A phenylalanine on one of the target's helices lies against three side chains of the starting binder, with a second phenylalanine and a lysine close by. The target is a HAD family hydrolase from Bacteroidota, possibly a single domain of it, and the binder is a 71-residue minibinder. Every structure here is modelled, and every verdict on binding is computed from those models rather than measured.

Target sequence: MVISFDLDDLLIPGTKKFDTESQNLFQKITGVEKIRKGTIALFRELRERGHSIYIYTSSYRKQSSINFIFKSHGIPVDFAINRQIHNKELKERKNISSKLPSAFGIDLHIDDSDGVAIEGERFNFRIIIIKEDDCNWIKSILNKI

Starting binder: QPPFTPAMQDALALTLAYILNTRRRAARGGSSEEEEEEARDLQDLVFEAMVALPMDEFRRVQRRAVAIARQ

Folding the sequences together gives this model.
Amino acid sequence: MVISFDLDDLLIPGTKKFDTESQNLFQKITGVEKIRKGTIALFRELRERGHSIYIYTSSYRKQSSINFIFKSHGIPVDFAINRQIHNKELKERKNISSKLPSAFGIDLHIDDSDGVAIEGERFNFRIIIIKEDDCNWIKSILNKI
Amino acid sequence: QPPFTPAMQDALALTLAYILNTRRRAARGGSSEEEEEEARDLQDLVFEAMVALPMDEFRRVQRRAVAIARQ
């Protein structure tokens, strides 16, 4: 499958907080953002199972910045969709939904936002909602694929 | 995509080490807004180049950059 992940408040702490992966000296000095504890293990397991991993964010972060975060942890992603790419690919449909994973060949989207869950029902795309206090979020994802 | 030569990897590591040292100076208040903006622009270019590398080359460049920055 192609599985996509939101960035802010799912994998990167923002207004929502969760435990994060440790950072090495290189990451601390370059100022790369911290990622949710368990992300390394999850992405490795998804790779072992033959899945593709995308990032799908509503932010305008550059693809190179997103790719650098994950590559620096040894878990490069296959594709990063930011708001610019979303707008370019959807054109006149860019505002029908905050995210439209089906337009990018995504089979499953992981997000923290209940608004995106409503969009999944409305536009028929598969989504799993993960909250910041979910201690078993990796297991919840792996049990549903 | 042709792989980066060792000389190109060394140049990338030197540039990254320069960025790292500029950020350290900025954290201590020893840099200008111009230097910080230049470092951010240069960082974007370096990140684009580094993400294009195979993982083993990426790790090699990052290790070299840290080693240079510690000198």

That first phenylalanine is the target's F68, met by the binder's F47, V51 and F58 and, along with them, M50. The binder's first and third helices reach the other one, target F26. Each candidate makes one replacement in the incumbent, the best binder so far, and is compared with it.

## Candidate 1: position 23

How is binding affected by R23L? Prediction: it hardly is.

In the binder's first helix, R23 rests against target T30, whereas leucine finds no steady partner. That contact seems to contribute little, and the starting design remains the incumbent.

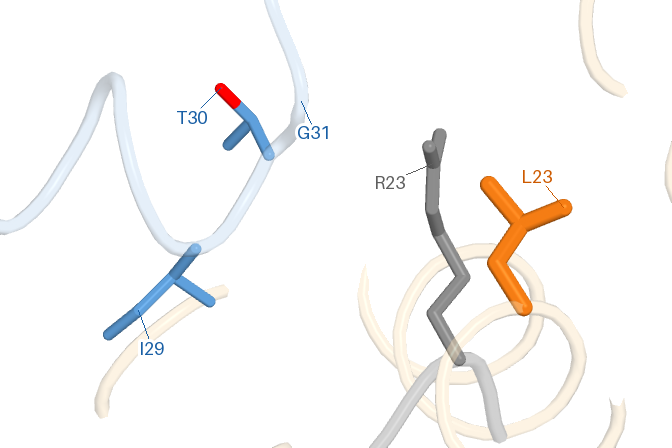
R23L near target I29, T30 and G31, with the old side chain gray, the new one orange and target residues blue. Dashes in these pictures mark polar contacts in a single prediction; the description keeps to bonds found in a majority of the models.

## Candidate 2: position 53

Is L53F good or bad news for binding? Prediction: bad news, by a wide margin.

L53, in the loop between the binder's second and third helices, makes a backbone hydrogen bond to target K71. With phenylalanine, the complex cannot be modelled reliably. The ring may disturb the loop, but there are no dependable contacts to check this against.

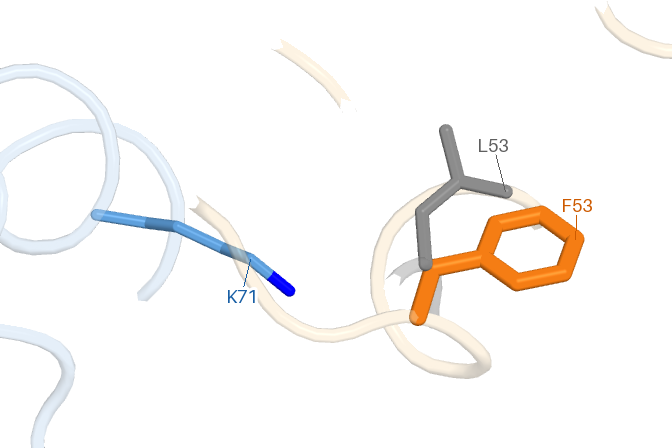
L53F beside target K71, with the variant laid onto the earlier design's pose.

## Candidate 3: position 48

Is binding worse or better with E48K? Prediction: much better.

Both side chains at this second-helix position only graze target S64. The contacts change elsewhere: binder D44 trades its salt bridge with target K62 for a hydrogen bond to S64, and binder F47 gains target S64 and S65. The binder's L16 and L20 let go of target F26 and I29. Reversing the charge may help the second helix settle against the serines. E48K enters the incumbent.

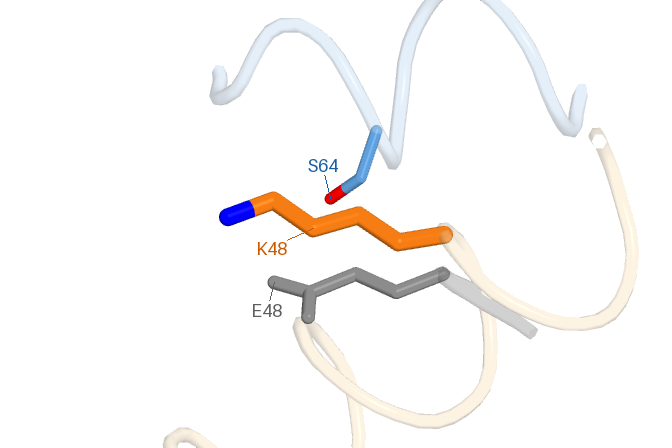
E48K beside target S64.

## Candidate 4: position 53

How does L53Q rate as a change to binding? Prediction: harmful, most likely.

The loop keeps its backbone bond to target K71. The first helix regains target F26 and I29, but the third loses contacts with both, and binder F47 leaves target S65. Leucine's hydrophobic side chain may support the loop in a way polar glutamine cannot.

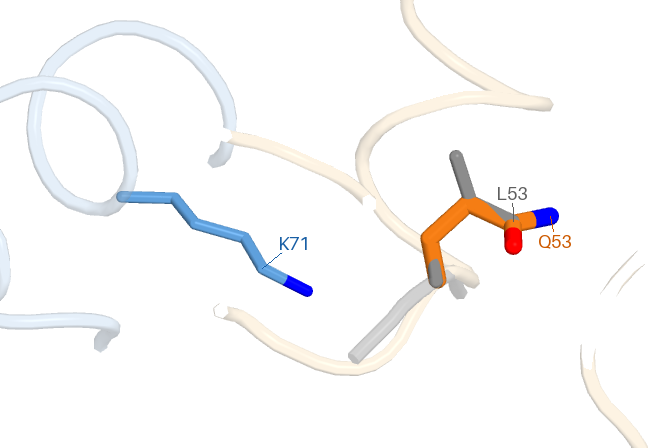
L53Q beside target K71.

## Candidate 5: position 47

Is F47M an improvement or a regression on the incumbent? Prediction: a large regression.

From the second helix, F47 covers target S64, S65 and F68. Methionine keeps only the last two, and binder D44 loses its bond to S64. Added first-helix contacts do not compensate. A flat, rigid ring probably fills this surface better than a flexible chain.

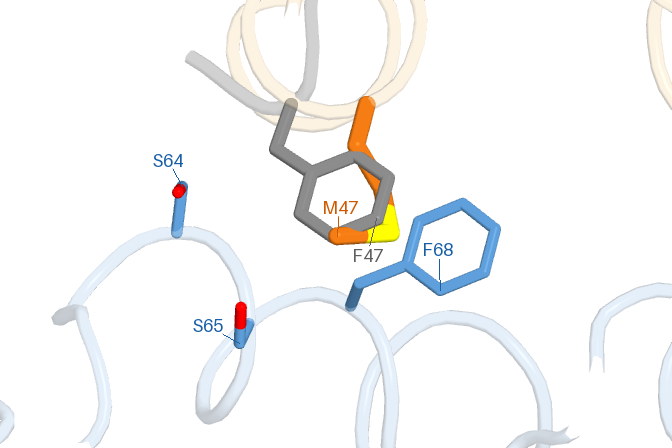
F47M with target S64, S65 and F68.

## Candidate 6: position 44

Does D44E make binding stronger or weaker? Prediction: much weaker.

One carbon longer, glutamate gives up the hydrogen bond to target S64 and forms a salt bridge with target K62. Binder F47 also slips off target S65. The extra reach may seat the second helix less well, so a new salt bridge is no guarantee of progress.

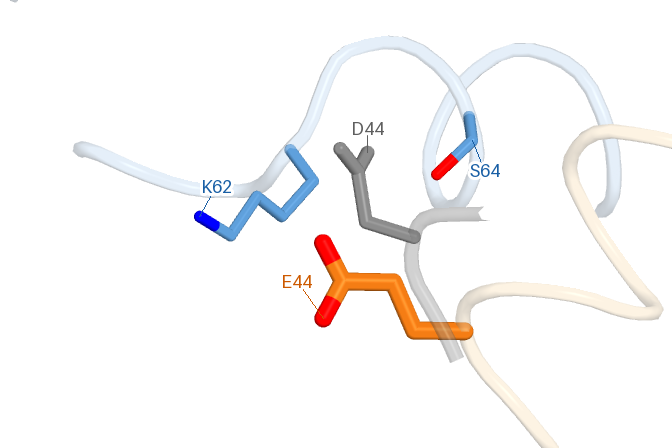
D44E with target K62 and S64.

## Candidate 7: position 23

What does R23H do to binding? Prediction: it lowers it.

In the incumbent, R23 only brushes target T30, and histidine makes no lasting contact. Leucine lost the same partner without penalty, so the contacts do not explain this result.

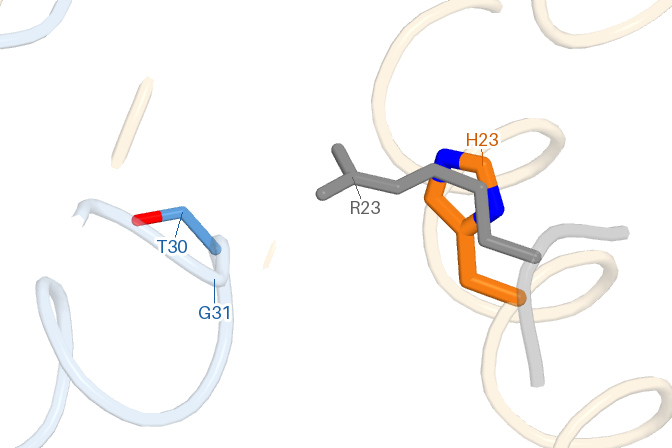
R23H near target T30 and G31.

## Candidate 8: position 58

What sort of news is F58W for binding? Prediction: bad news, as binding suffers.

F58, in the third helix, sits against target F68, K71 and S72. Tryptophan keeps all three and adds target F26, but the binder's M55, R63 and F47 lose target P76, F26 and S65, respectively. The larger ring may buy its extra contact by displacing others.

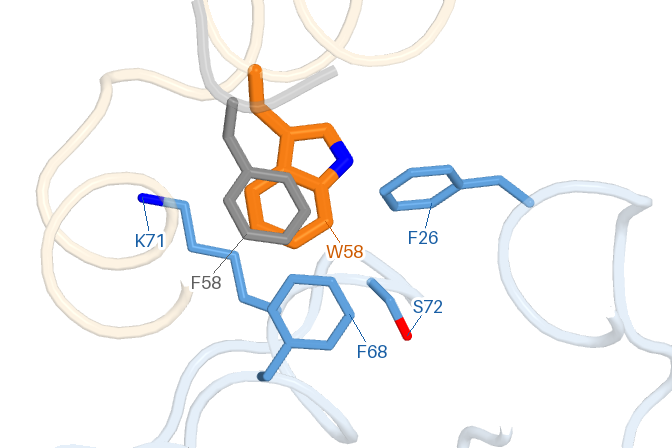
F58W among target F26, F68, K71 and S72.

## Candidate 9: position 47

With F47W, is binding better or worse? Prediction: worse.

Tryptophan touches the same target S64, S65 and F68, so the contacts alone do not account for the drop. It costs less than methionine did, which suggests that this surface suits an aromatic ring, ideally of phenylalanine's size.

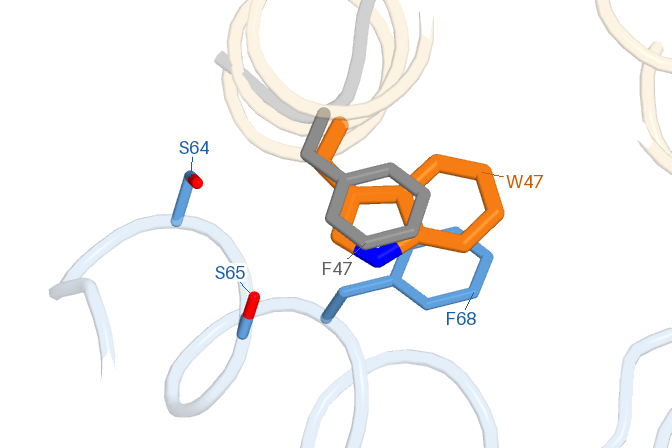
F47W with target S64, S65 and F68.

## Candidate 10: position 63

How should R63Y be rated for binding? Prediction: very harmful, most likely.

The third helix's R63 leans on target F26, while tyrosine holds no steady contact. Binder F47 loses target S65, although the first helix regains F26 and I29 on the target and binder D44 pairs with target K62 again. Arginine's long, flexible chain may reach F26 where a stiff ring cannot.

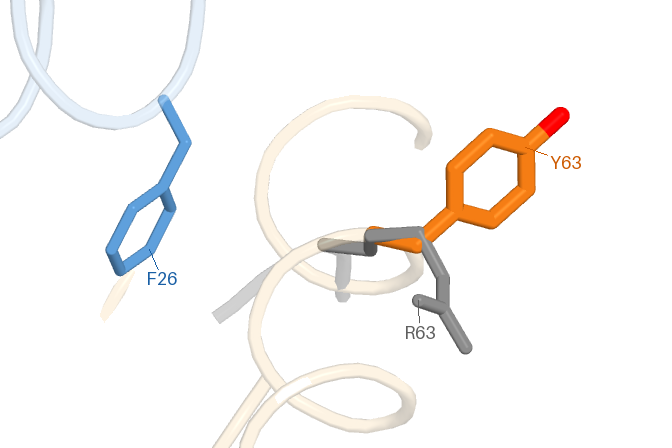
R63Y near target F26.

## Candidate 11: position 58

Against the incumbent, is F58M a step forward or back? Prediction: a long step back.

Where phenylalanine meets target F68, K71 and S72, methionine leaves the binder without a trustworthy placement. Together with the tryptophan result, this suggests the position needs a ring of the right size.

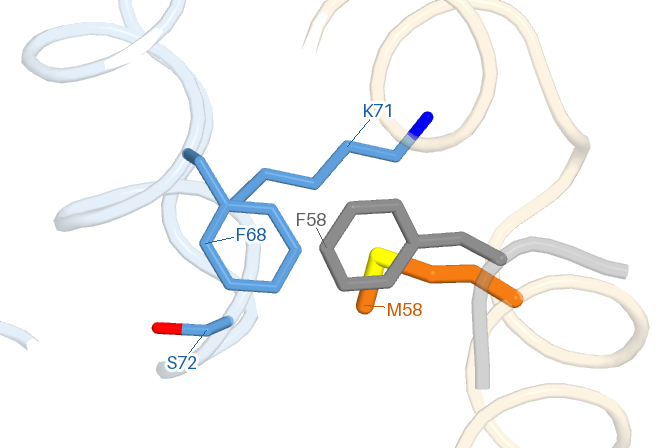
F58M with target F68, K71 and S72.

## Candidate 12: position 45

Which word fits binding with L45Q, stronger or weaker? Prediction: stronger, and greatly so.

Neither side chain at this second-helix position holds onto the target, yet the binder shifts its pose. Its Y18 and I19 now meet target T30 and I29, and its Q43 hydrogen-bonds to the backbone of T30. Binder L20 leaves T30, while D44 and F47 both leave target S64. The effect appears indirect, perhaps through how the binder's helices sit together. L45Q joins E48K in the incumbent.

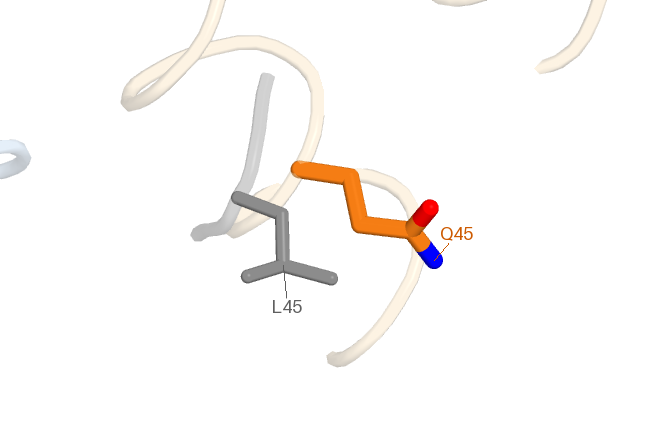
L45Q, with the old binder laid onto the new pose and no target residue close enough to draw.

## Candidate 13: position 43

How does binding respond to Q43D? Prediction: very negatively.

From the second helix, Q43 hydrogen-bonds to the backbone of target T30 and G31. Aspartate is shorter, cannot donate such bonds and makes no steady contact. The pose moves back toward target S64, and binder Y18 and I19 lose their partners. Glutamine probably anchors the newer arrangement.

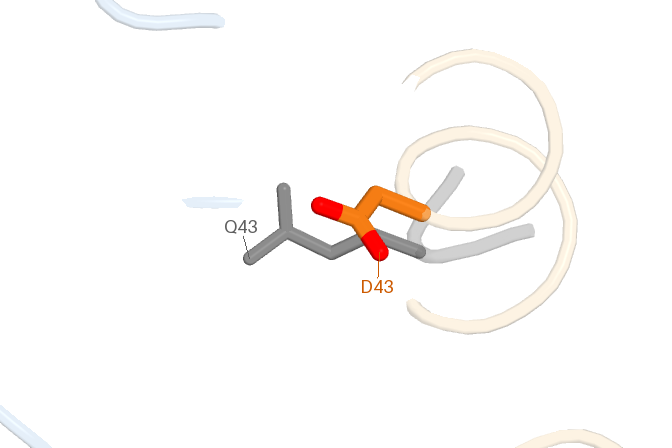
Q43D, with the old binder laid onto the new pose and no target residue near enough to show.

## Candidate 14: position 53

Is L53I welcome or unwelcome news for binding? Prediction: most unwelcome.

The backbone bond to target K71 survives, and binder D44 and F47 return to target S64. However, binder V66 and R70 lose target F26 and L25. Isoleucine is just as hydrophobic as leucine but branches nearer the backbone. With three replacements faring worse, the loop seems to depend on leucine's particular shape.

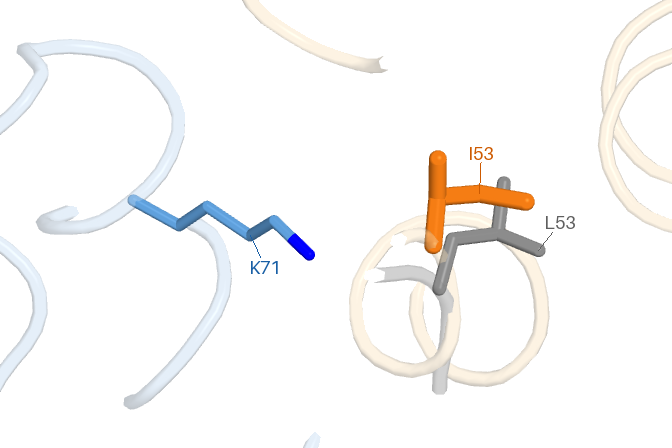
L53I beside target K71.

## Candidate 15: position 68

Is binding worse or better with I68L? Prediction: neither; it is about the same.

The binder's I68, in the third helix, has no steady target contact, and neither does leucine. An exchange of isomers appears tolerable here, and the incumbent keeps isoleucine.

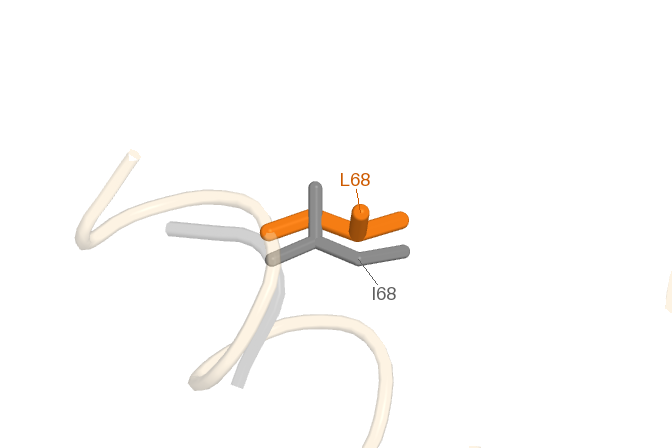
I68L, with no target residue within drawing range.

## Candidate 16: position 62

What rating does Q62A earn for binding? Prediction: beneficial, most likely.

The binder's Q62, in the third helix, lies on target F26, and alanine keeps that contact. A small, helix-friendly methyl group plausibly suits the aromatic ring better than a long polar side chain. Q62A is carried into the incumbent.

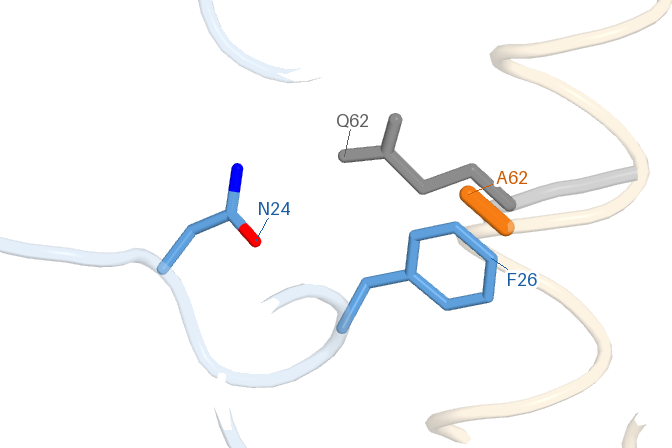
Q62A near target N24 and F26.

## Candidate 17: position 69

Is A69W an improvement or a regression? Prediction: neither; it performs on par.

Near the end of the third helix, A69 just skims target I29, while tryptophan lies against both I29 and L25 of the target. The added hydrophobic contact brings no clear predicted gain, so alanine stays.

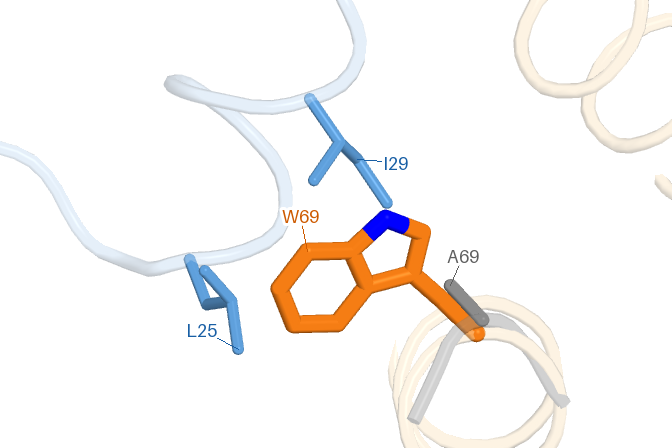
A69W with target L25 and I29.

## Candidate 18: position 43

Does Q43Y leave binding stronger or weaker? Prediction: far weaker.

Tyrosine loses the bonds to the backbone of target T30 and G31. As with aspartate, the pose shifts toward target S64 and binder Y18 and I19 disengage. Binder D44 also loses its salt bridge with target K62. Both results point to the reach and hydrogen bonding of glutamine's amide.

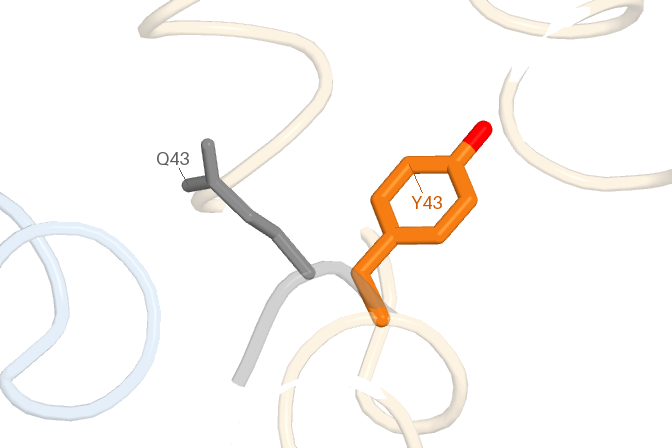
Q43Y, with the old binder laid onto the new pose and no target residue close enough to appear.

## What this target wants

The best design carries L45Q, E48K and Q62A. It is predicted to bind far better than the start, and its interface is modelled with confidence.

Final binder: QPPFTPAMQDALALTLAYILNTRRRAARGGSSEEEEEEARDLQDQVFKAMVALPMDEFRRVARRAVAIARQ

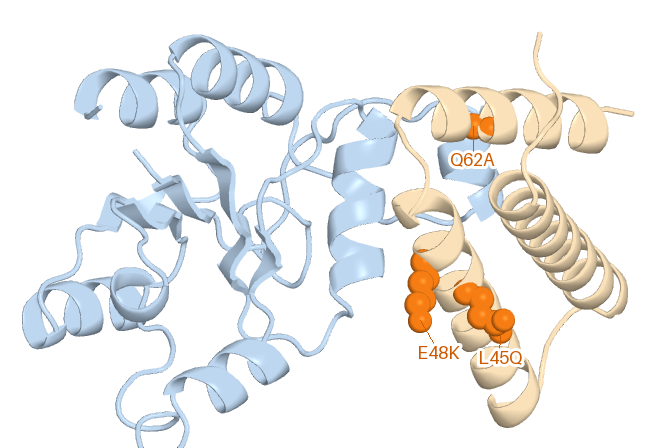
The whole final complex, with the target pale blue, the binder pale orange and side chains that differ from the start as orange spheres.

The predictions favor a hydrophobic center built around the target's F68 and F26. Binder positions 47 and 58 do best with phenylalanine, flanked by M50 and V51. Position 62 does better with small alanine against target F26, which binder A65 and V66 also touch, and arginine is preferred to tyrosine at 63.

Around that center, the models favor glutamine at binder position 43 for the backbone of target T30 and G31, aspartate at 44 near target K62, and leucine at 53, whose backbone bonds to target K71. Binder Y18 and I19 cover target T30 and I29. Glutamine at 45 and lysine at 48 give the largest predicted gains while making little or no contact themselves.

The predictions argue against resizing either binder phenylalanine, lengthening D44, or replacing Q43 or L53. Extra contact is not enough in itself: tryptophan at 58 or 69 touches more of this target without improving modelled binding.